Q: The target is the Colicin D immunity protein domain-containing protein from the Chryseobacterium group, or possibly one domain of it, and the binder is a nanobody.

Target sequence: MNITRRELINICNRFLDDKISKEEIIHFATSVMFDDEDKYECEDEIVEEILAQWDNVHTQSKINTNSIKLLRNALLKMEL

Starting nanobody: QVQLVESGGGSVQAGGSLRLSCAASGYKLKRATIGWFRQAPGKEREGVAALNVRDGSTYYADSVKGRFTVSLDNAKNTVYLQMNSLKPEDTALYYCAAITLRDPIWDDPEEYGYWGQGTQVTVSA

Co-folded model of the target and the binder:
Amino acid sequence: MNITRRELINICNRFLDDKISKEEIIHFATSVMFDDEDKYECEDEIVEEILAQWDNVHTQSKINTNSIKLLRNALLKMEL
Amino acid sequence: QVQLVESGGGSVQAGGSLRLSCAASGYKLKRATIGWFRQAPGKEREGVAALNVRDGSTYYADSVKGRFTVSLDNAKNTVYLQMNSLKPEDTALYYCAAITLRDPIWDDPEEYGYWGQGTQVTVSA
């Protein structure tokens, strides 16, 4: 599965809609970054950097309503 | 949970060699930088060496250049620290750490999110 900017936008929207938790975002990011079965492809360097920040305990404070909204909006502008 | 496991520590006389191993059981390190850190009693934890697994780049503290070599075994998903010409001042608890950011500050322990428990290296005069 290739993790695209569209996939991250979907994750951001689900977080803002209270459909997934911060812990679920972290778990997903760790699964992509330490992908032991090669299930995930991440060809977009911006996407990979965002996932790396979600995976890292020192940057996980960015998983909050305000920051996720800003990120989602930035990703949407890139898709236009 | 991702867990890093160090092995290969021990006691050796000055001038000897040891090889430390760092593995993440059940996880691939292909998107990680693996850093080796050490801490002697009464000292702050310091960066020793690092390997960016994505591109193969290596980094070394000046105090270990020419004596230590970091390398990767892709088949075993294991990073090694080969320590040659060991000195008593190399005596410390050695840790491996992992970070998935592409361009980390390799020797800043505050950047790394995953840490092993440490393996002791003791070098006798």

Where do they meet?

A: The target offers acidic residues, including D35, D36, D38, E45, E48 and D55, around hydrophobic M33, F34 and A52, with a loop at N56 to H58. The nanobody approaches mainly through its CDR1 and CDR3 loops, and its numbering here is simply sequential. Every structure, and every gain, loss or tie, is a computed estimate rather than a measurement.

Q: The first design makes the replacement L101F in CDR3, where leucine rests against target A52. What happens?

A: It is predicted to bind better than the start and becomes the current lead. F101 keeps A52 and also reaches target Q53 and N56, so the broader ring probably covers surface that leucine leaves open.

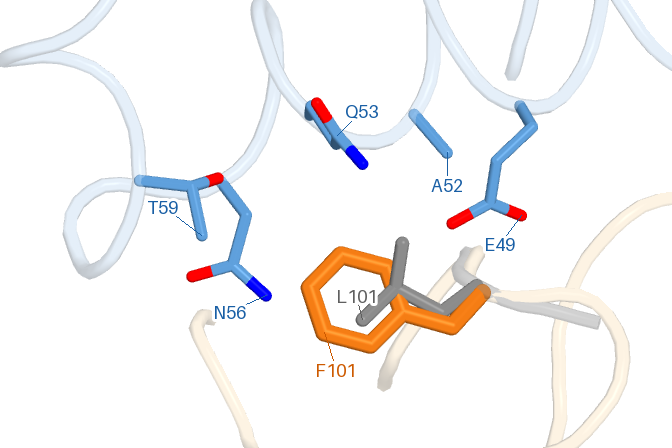
L101F near target A52, Q53 and N56, with the old side chain gray, the new one orange and target residues blue. The close-ups each come from a single predicted structure, whose polar contacts are dashed; the discussion ignores those that don't recur across predictions.

Q: What about G26V with K28A, in CDR1? G26 only grazes target D36, while K28 lies against D35 and D36.

A: This design is superior by the score, and both replacements carry forward. V26 still just grazes D36, and A28 keeps only D36. Meanwhile, the nanobody's K30 gains a salt bridge and a backbone hydrogen bond to target D35. Shortening residue 28 may make room for that, but neither replacement is tested alone here.

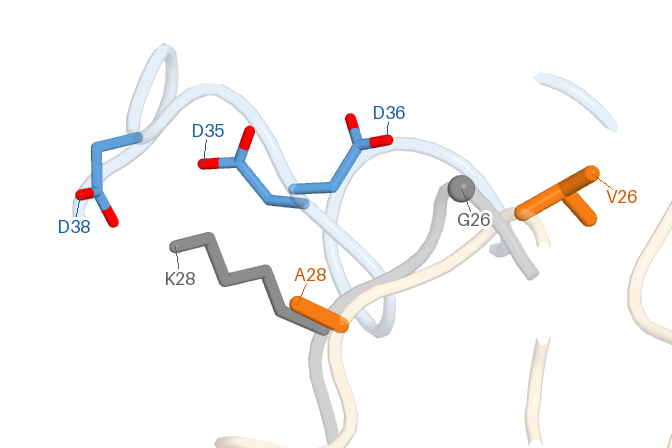
K28A and G26V beside target D35, D36 and D38.

Q: Next come Y27V, T100F and Y114F. All three original residues touch target F34; T100 also touches M33, and T100 and Y114 hydrogen-bond to D55.

A: The design is predicted to bind far worse, and the lead stands. No reliable pose emerges. Losing the hydroxyls that serve target D55 is a plausible cause, though the three changes cannot be separated.

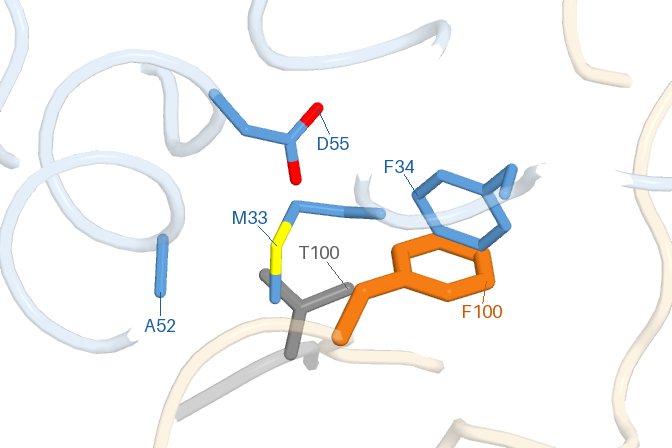
T100F overlaid on the earlier pose, with target M33, F34, A52 and D55.

Q: And R31V? This CDR1 arginine hydrogen-bonds to the backbone of target V32 and Y40, lies against M33 and forms a salt bridge with E48.

A: By the score it is far inferior, and it is dropped. The complex cannot be modelled with confidence. Valine is short and uncharged, so it presumably cannot replace arginine's reach, charge or hydrogen-bond donors.

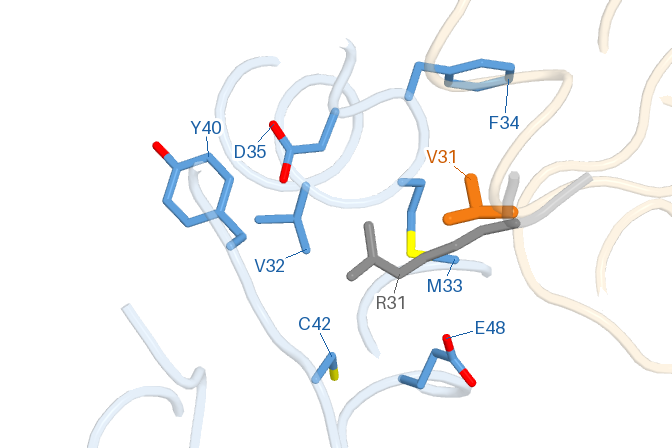
R31V overlaid on the earlier pose, with target V32, M33, Y40 and E48.

Q: How do K30Y, T100M and G113Y fare together? K30 pairs with target D35 and D38, T100 meets M33, F34 and D55, and G113 in CDR3 skims N56 to H58.

A: They are predicted to bind far worse, so none is kept. The nanobody's placement becomes uncertain. The design removes a positive charge and a hydroxyl and adds bulk at a glycine, any of which could be responsible.

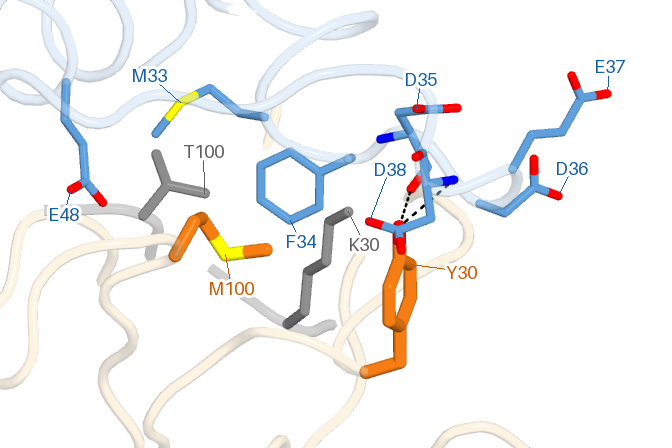
K30Y and T100M near target M33, F34, D35 and D38.

Q: What does K30R do alone? Besides its salt bridges to target D35 and D38, the lysine hydrogen-bonds to the D35 backbone.

A: It is predicted to bind better and becomes the current lead. R30 keeps the D35 salt bridge and gives up D38, but touches E37 and hydrogen-bonds to the Y40 backbone. Nanobody A28 also gains a backbone-to-backbone hydrogen bond with target F34. Arginine's longer, forked end probably suits this acidic loop by offering more ways to donate hydrogen bonds.

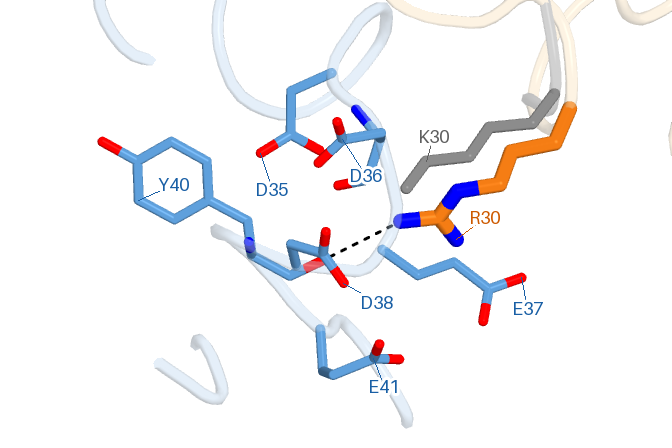
K30R beside target D35, E37, D38 and Y40.

Q: Now take Y27V with F101L. In the current lead, Y27 shares a backbone hydrogen bond with target F34 and touches D35, while F101 covers A52, Q53 and N56.

A: That pair is inferior by the score and is set aside. V27 touches F34 without the hydrogen bond, and L101 reaches only A52. Reversing the earlier gain at 101 likely contributes, leaving valine's own effect unknown.

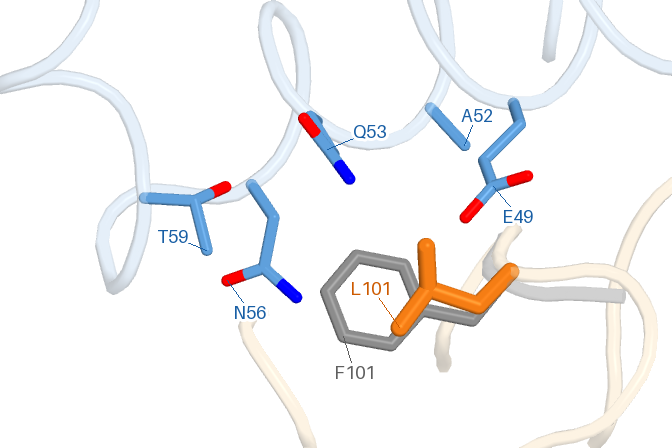
F101L near target A52, Q53 and N56.

Q: What of V26F, A28L and R31H? V26 now touches target F34, and A28 meets F34 and D36. R31 holds V32, M33 and Y40, with salt bridges to D35 and E48.

A: Predicted binding is far worse, and the lead is unchanged. There is no dependable pose to inspect. Histidine is shorter than arginine and mostly neutral, which fits the result with R31V, but the bulkier residues at 26 and 28 may also interfere.

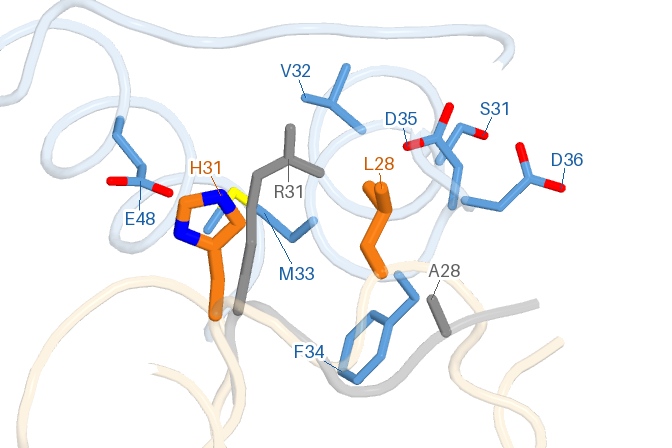
R31H and A28L overlaid on the earlier pose, with target M33, F34, D35, D36 and E48.

Q: Another design combines A28L, R102A and Y114F. A28 sits by target F34 and D36, and Y114 by F34 and D55. R102, in CDR3, forms salt bridges with E45 and E48, and its backbone hydrogen-bonds to E49.

A: This one is far inferior by the score and is discarded. It yields no trustworthy complex. Alanine cannot pair with the glutamates, and phenylalanine cannot hydrogen-bond to D55, but the blame cannot be assigned to one replacement.

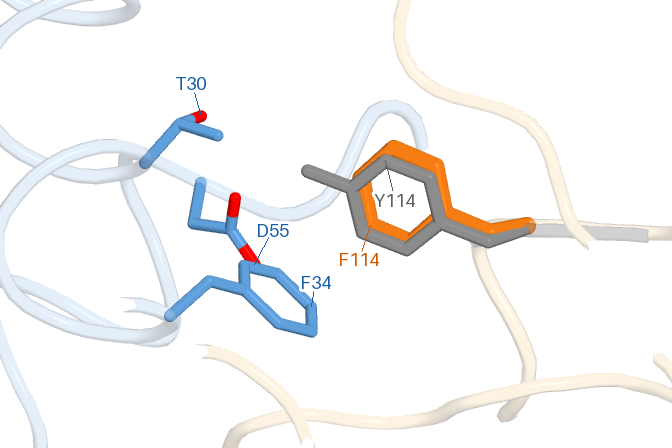
Y114F overlaid on the earlier pose, with target T30, F34 and D55.

Q: What if V26G restores the original glycine, where valine touches target F34?

A: The design is predicted to bind far worse, so valine stays. G26 makes no consistent target contact, and nanobody R30 loses its hydrogen bond to the target's Y40 backbone. The effect is large for so modest a contact, which suggests that valine also steadies CDR1 in this design.

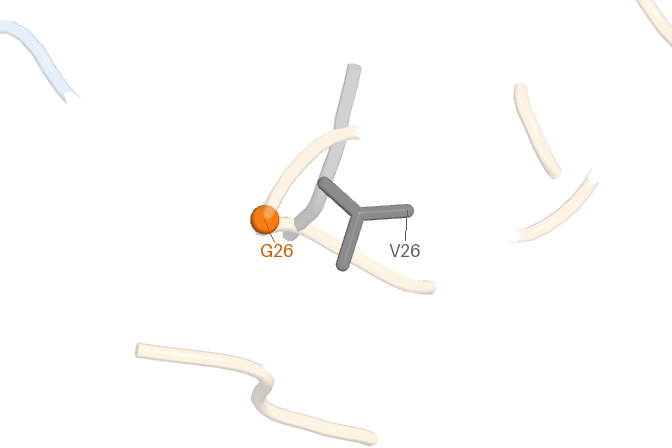
V26G with the old binder overlaid on the new pose, and no target residue close enough to draw.

Q: How about R102Q, at the arginine that pairs with target E45 and E48?

A: It is inferior by the score, and arginine is retained. Q102 touches E45, hydrogen-bonds to its backbone and keeps the link to E49. The salt bridges disappear, however, as does nanobody R30's bond to target Y40. A neutral amide seems only a partial substitute for a positive charge here.

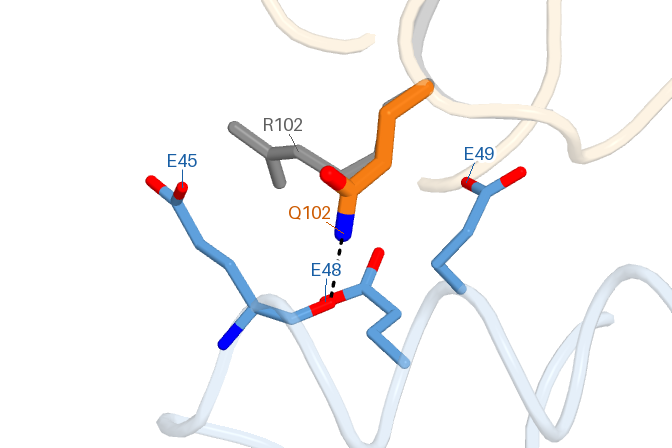
R102Q beside target E45, E48 and E49.

Q: And R30K with F101W? R30 engages target D35, E37 and Y40, and F101 lies over A52, Q53 and N56.

A: Together they are predicted to bind worse, and neither carries forward. K30 hardly reaches D35, while W101 keeps A52 and N56 but trades Q53 for T59. Lysine's earlier showing at 30 makes it a likely contributor, so tryptophan cannot be judged separately.

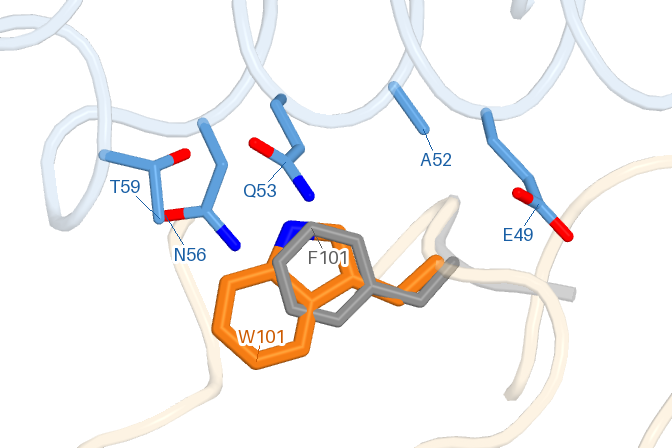
F101W near target A52, Q53, N56 and T59.

Q: What happens with Y112V in CDR3? The tyrosine's backbone hydrogen-bonds to target H58.

A: The score makes it far inferior, and tyrosine remains. No convincing pose is found. The contacts do not explain this, since valine has the same backbone groups. Perhaps the ring supports the shape of CDR3.

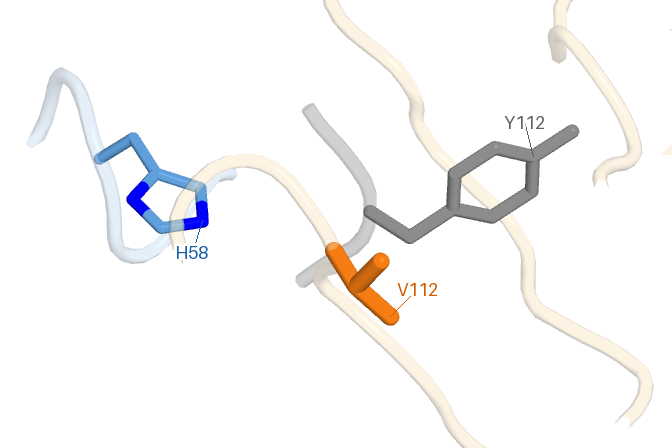
Y112V beside target H58.

Q: What about T100I alone? The threonine nestles against target M33 and F34 and hydrogen-bonds to D55.

A: It is predicted to bind far worse and is not kept. The binding arrangement is left unresolved. Isoleucine branches like threonine but is larger and lacks the hydroxyl, so this spot probably needs a small polar side chain. That also fits the designs containing phenylalanine or methionine here.

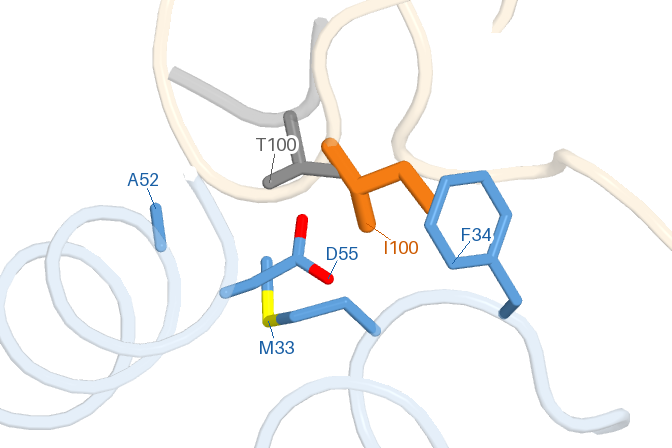
T100I overlaid on the earlier pose, with target M33, F34, A52 and D55.

Q: Then there is R102N, again at the partner of target E45 and E48. How does it compare?

A: It is far inferior to the current lead by the score, so R102 stays. Unlike glutamine, asparagine gives no credible pose. Both lack the charge, but asparagine is shorter, suggesting that reach matters too, as it may for the design with alanine.

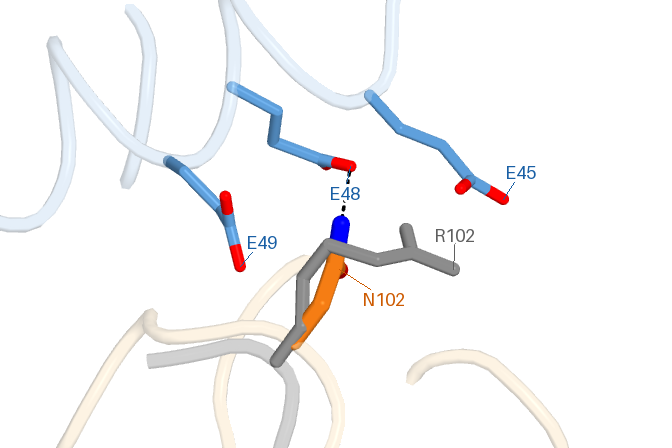
R102N beside target E45, E48 and E49.

Q: Consider Y27G, D103Y and E111S. Y27 meets target F34 and D35. In CDR3, D103 has no consistent target contact, and the E111 backbone hydrogen-bonds to N56.

A: This design is predicted to bind better and becomes the current lead, with all three replacements. The G27 backbone hydrogen-bonds to target D36, Y103 hydrogen-bonds to E45, and S111 keeps the N56 link. Removing two negative charges near an acidic target may help, as may the new bonds, but no replacement earns individual credit.

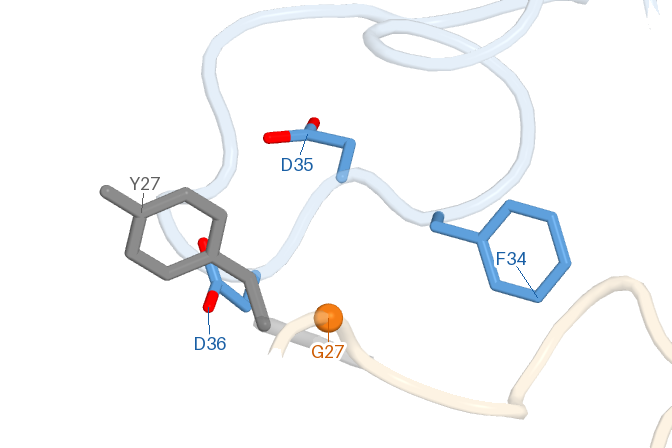
Y27G near target F34, D35 and D36.

Q: And T100I with G113R? T100 meets target M33, F34 and D55, while G113 brushes N56, V57 and H58.

A: Predicted binding is far worse, and the lead holds. The pose is too uncertain to read. T100I alone has a similar effect in the previous lead, so this says little about arginine at 113.

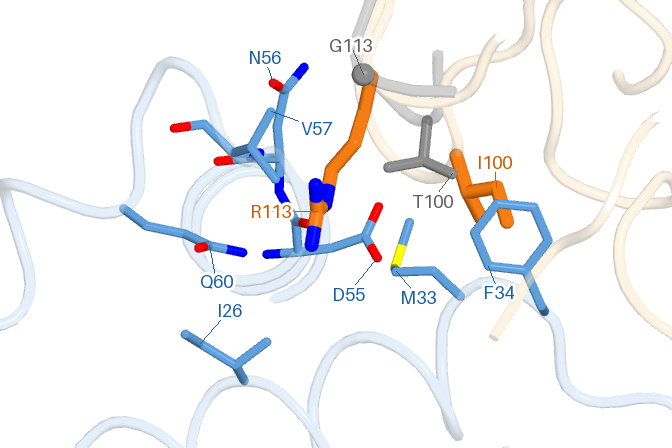
T100I and G113R overlaid on the earlier pose, with target M33, F34, D55, N56 and V57.

Q: Which design is best overall?

A: The one carrying G26V, Y27G, K28A, K30R, L101F, D103Y and E111S. It is predicted to bind far better than the start, with a confidently modelled interface.

Its sequence: QVQLVESGGGSVQAGGSLRLSCAASVGALRRATIGWFRQAPGKEREGVAALNVRDGSTYYADSVKGRFTVSLDNAKNTVYLQMNSLKPEDTALYYCAAITFRYPIWDDPESYGYWGQGTQVTVSA

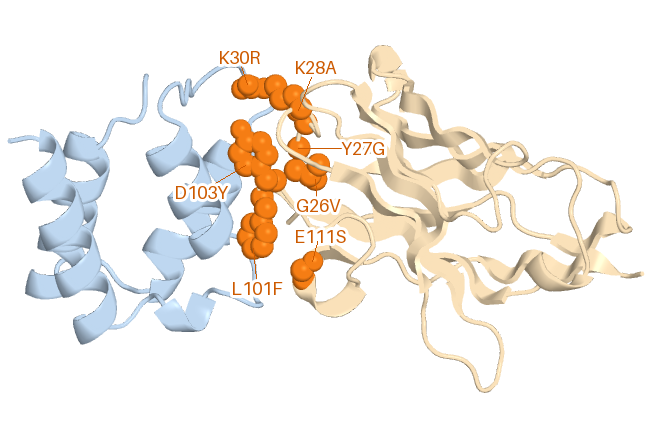
The whole final complex, with the target pale blue, the binder pale orange and side chains that differ from the start as orange spheres.

Q: What does this target want from a binder?

A: The predictions favor long, positive side chains facing its acidic residues: arginine at nanobody position 30 for target D35, at 31 for E48 and the nearby backbone, and at 102 for E45 and E48. They favor threonine at 100, beside target M33, F34 and D55, and phenylalanine at 101, over A52, Q53 and N56. Valine at 26 and tyrosine at 112 are also preferred, possibly for loop shape.

Nanobody V2, L29 and Y114 surround target F34, R54 pairs with E48, and the backbone from 110 to 112 holds N56 and H58. Y114 also bonds to D55, though it is only replaced in combination. Likewise, G27, A28, Y103 and S111 are supported only as parts of groups. The predictions argue against shortening or neutralizing the arginines at 30, 31 and 102, putting a larger hydrophobic residue at 100, or assuming that a residue with little side-chain contact is free to change.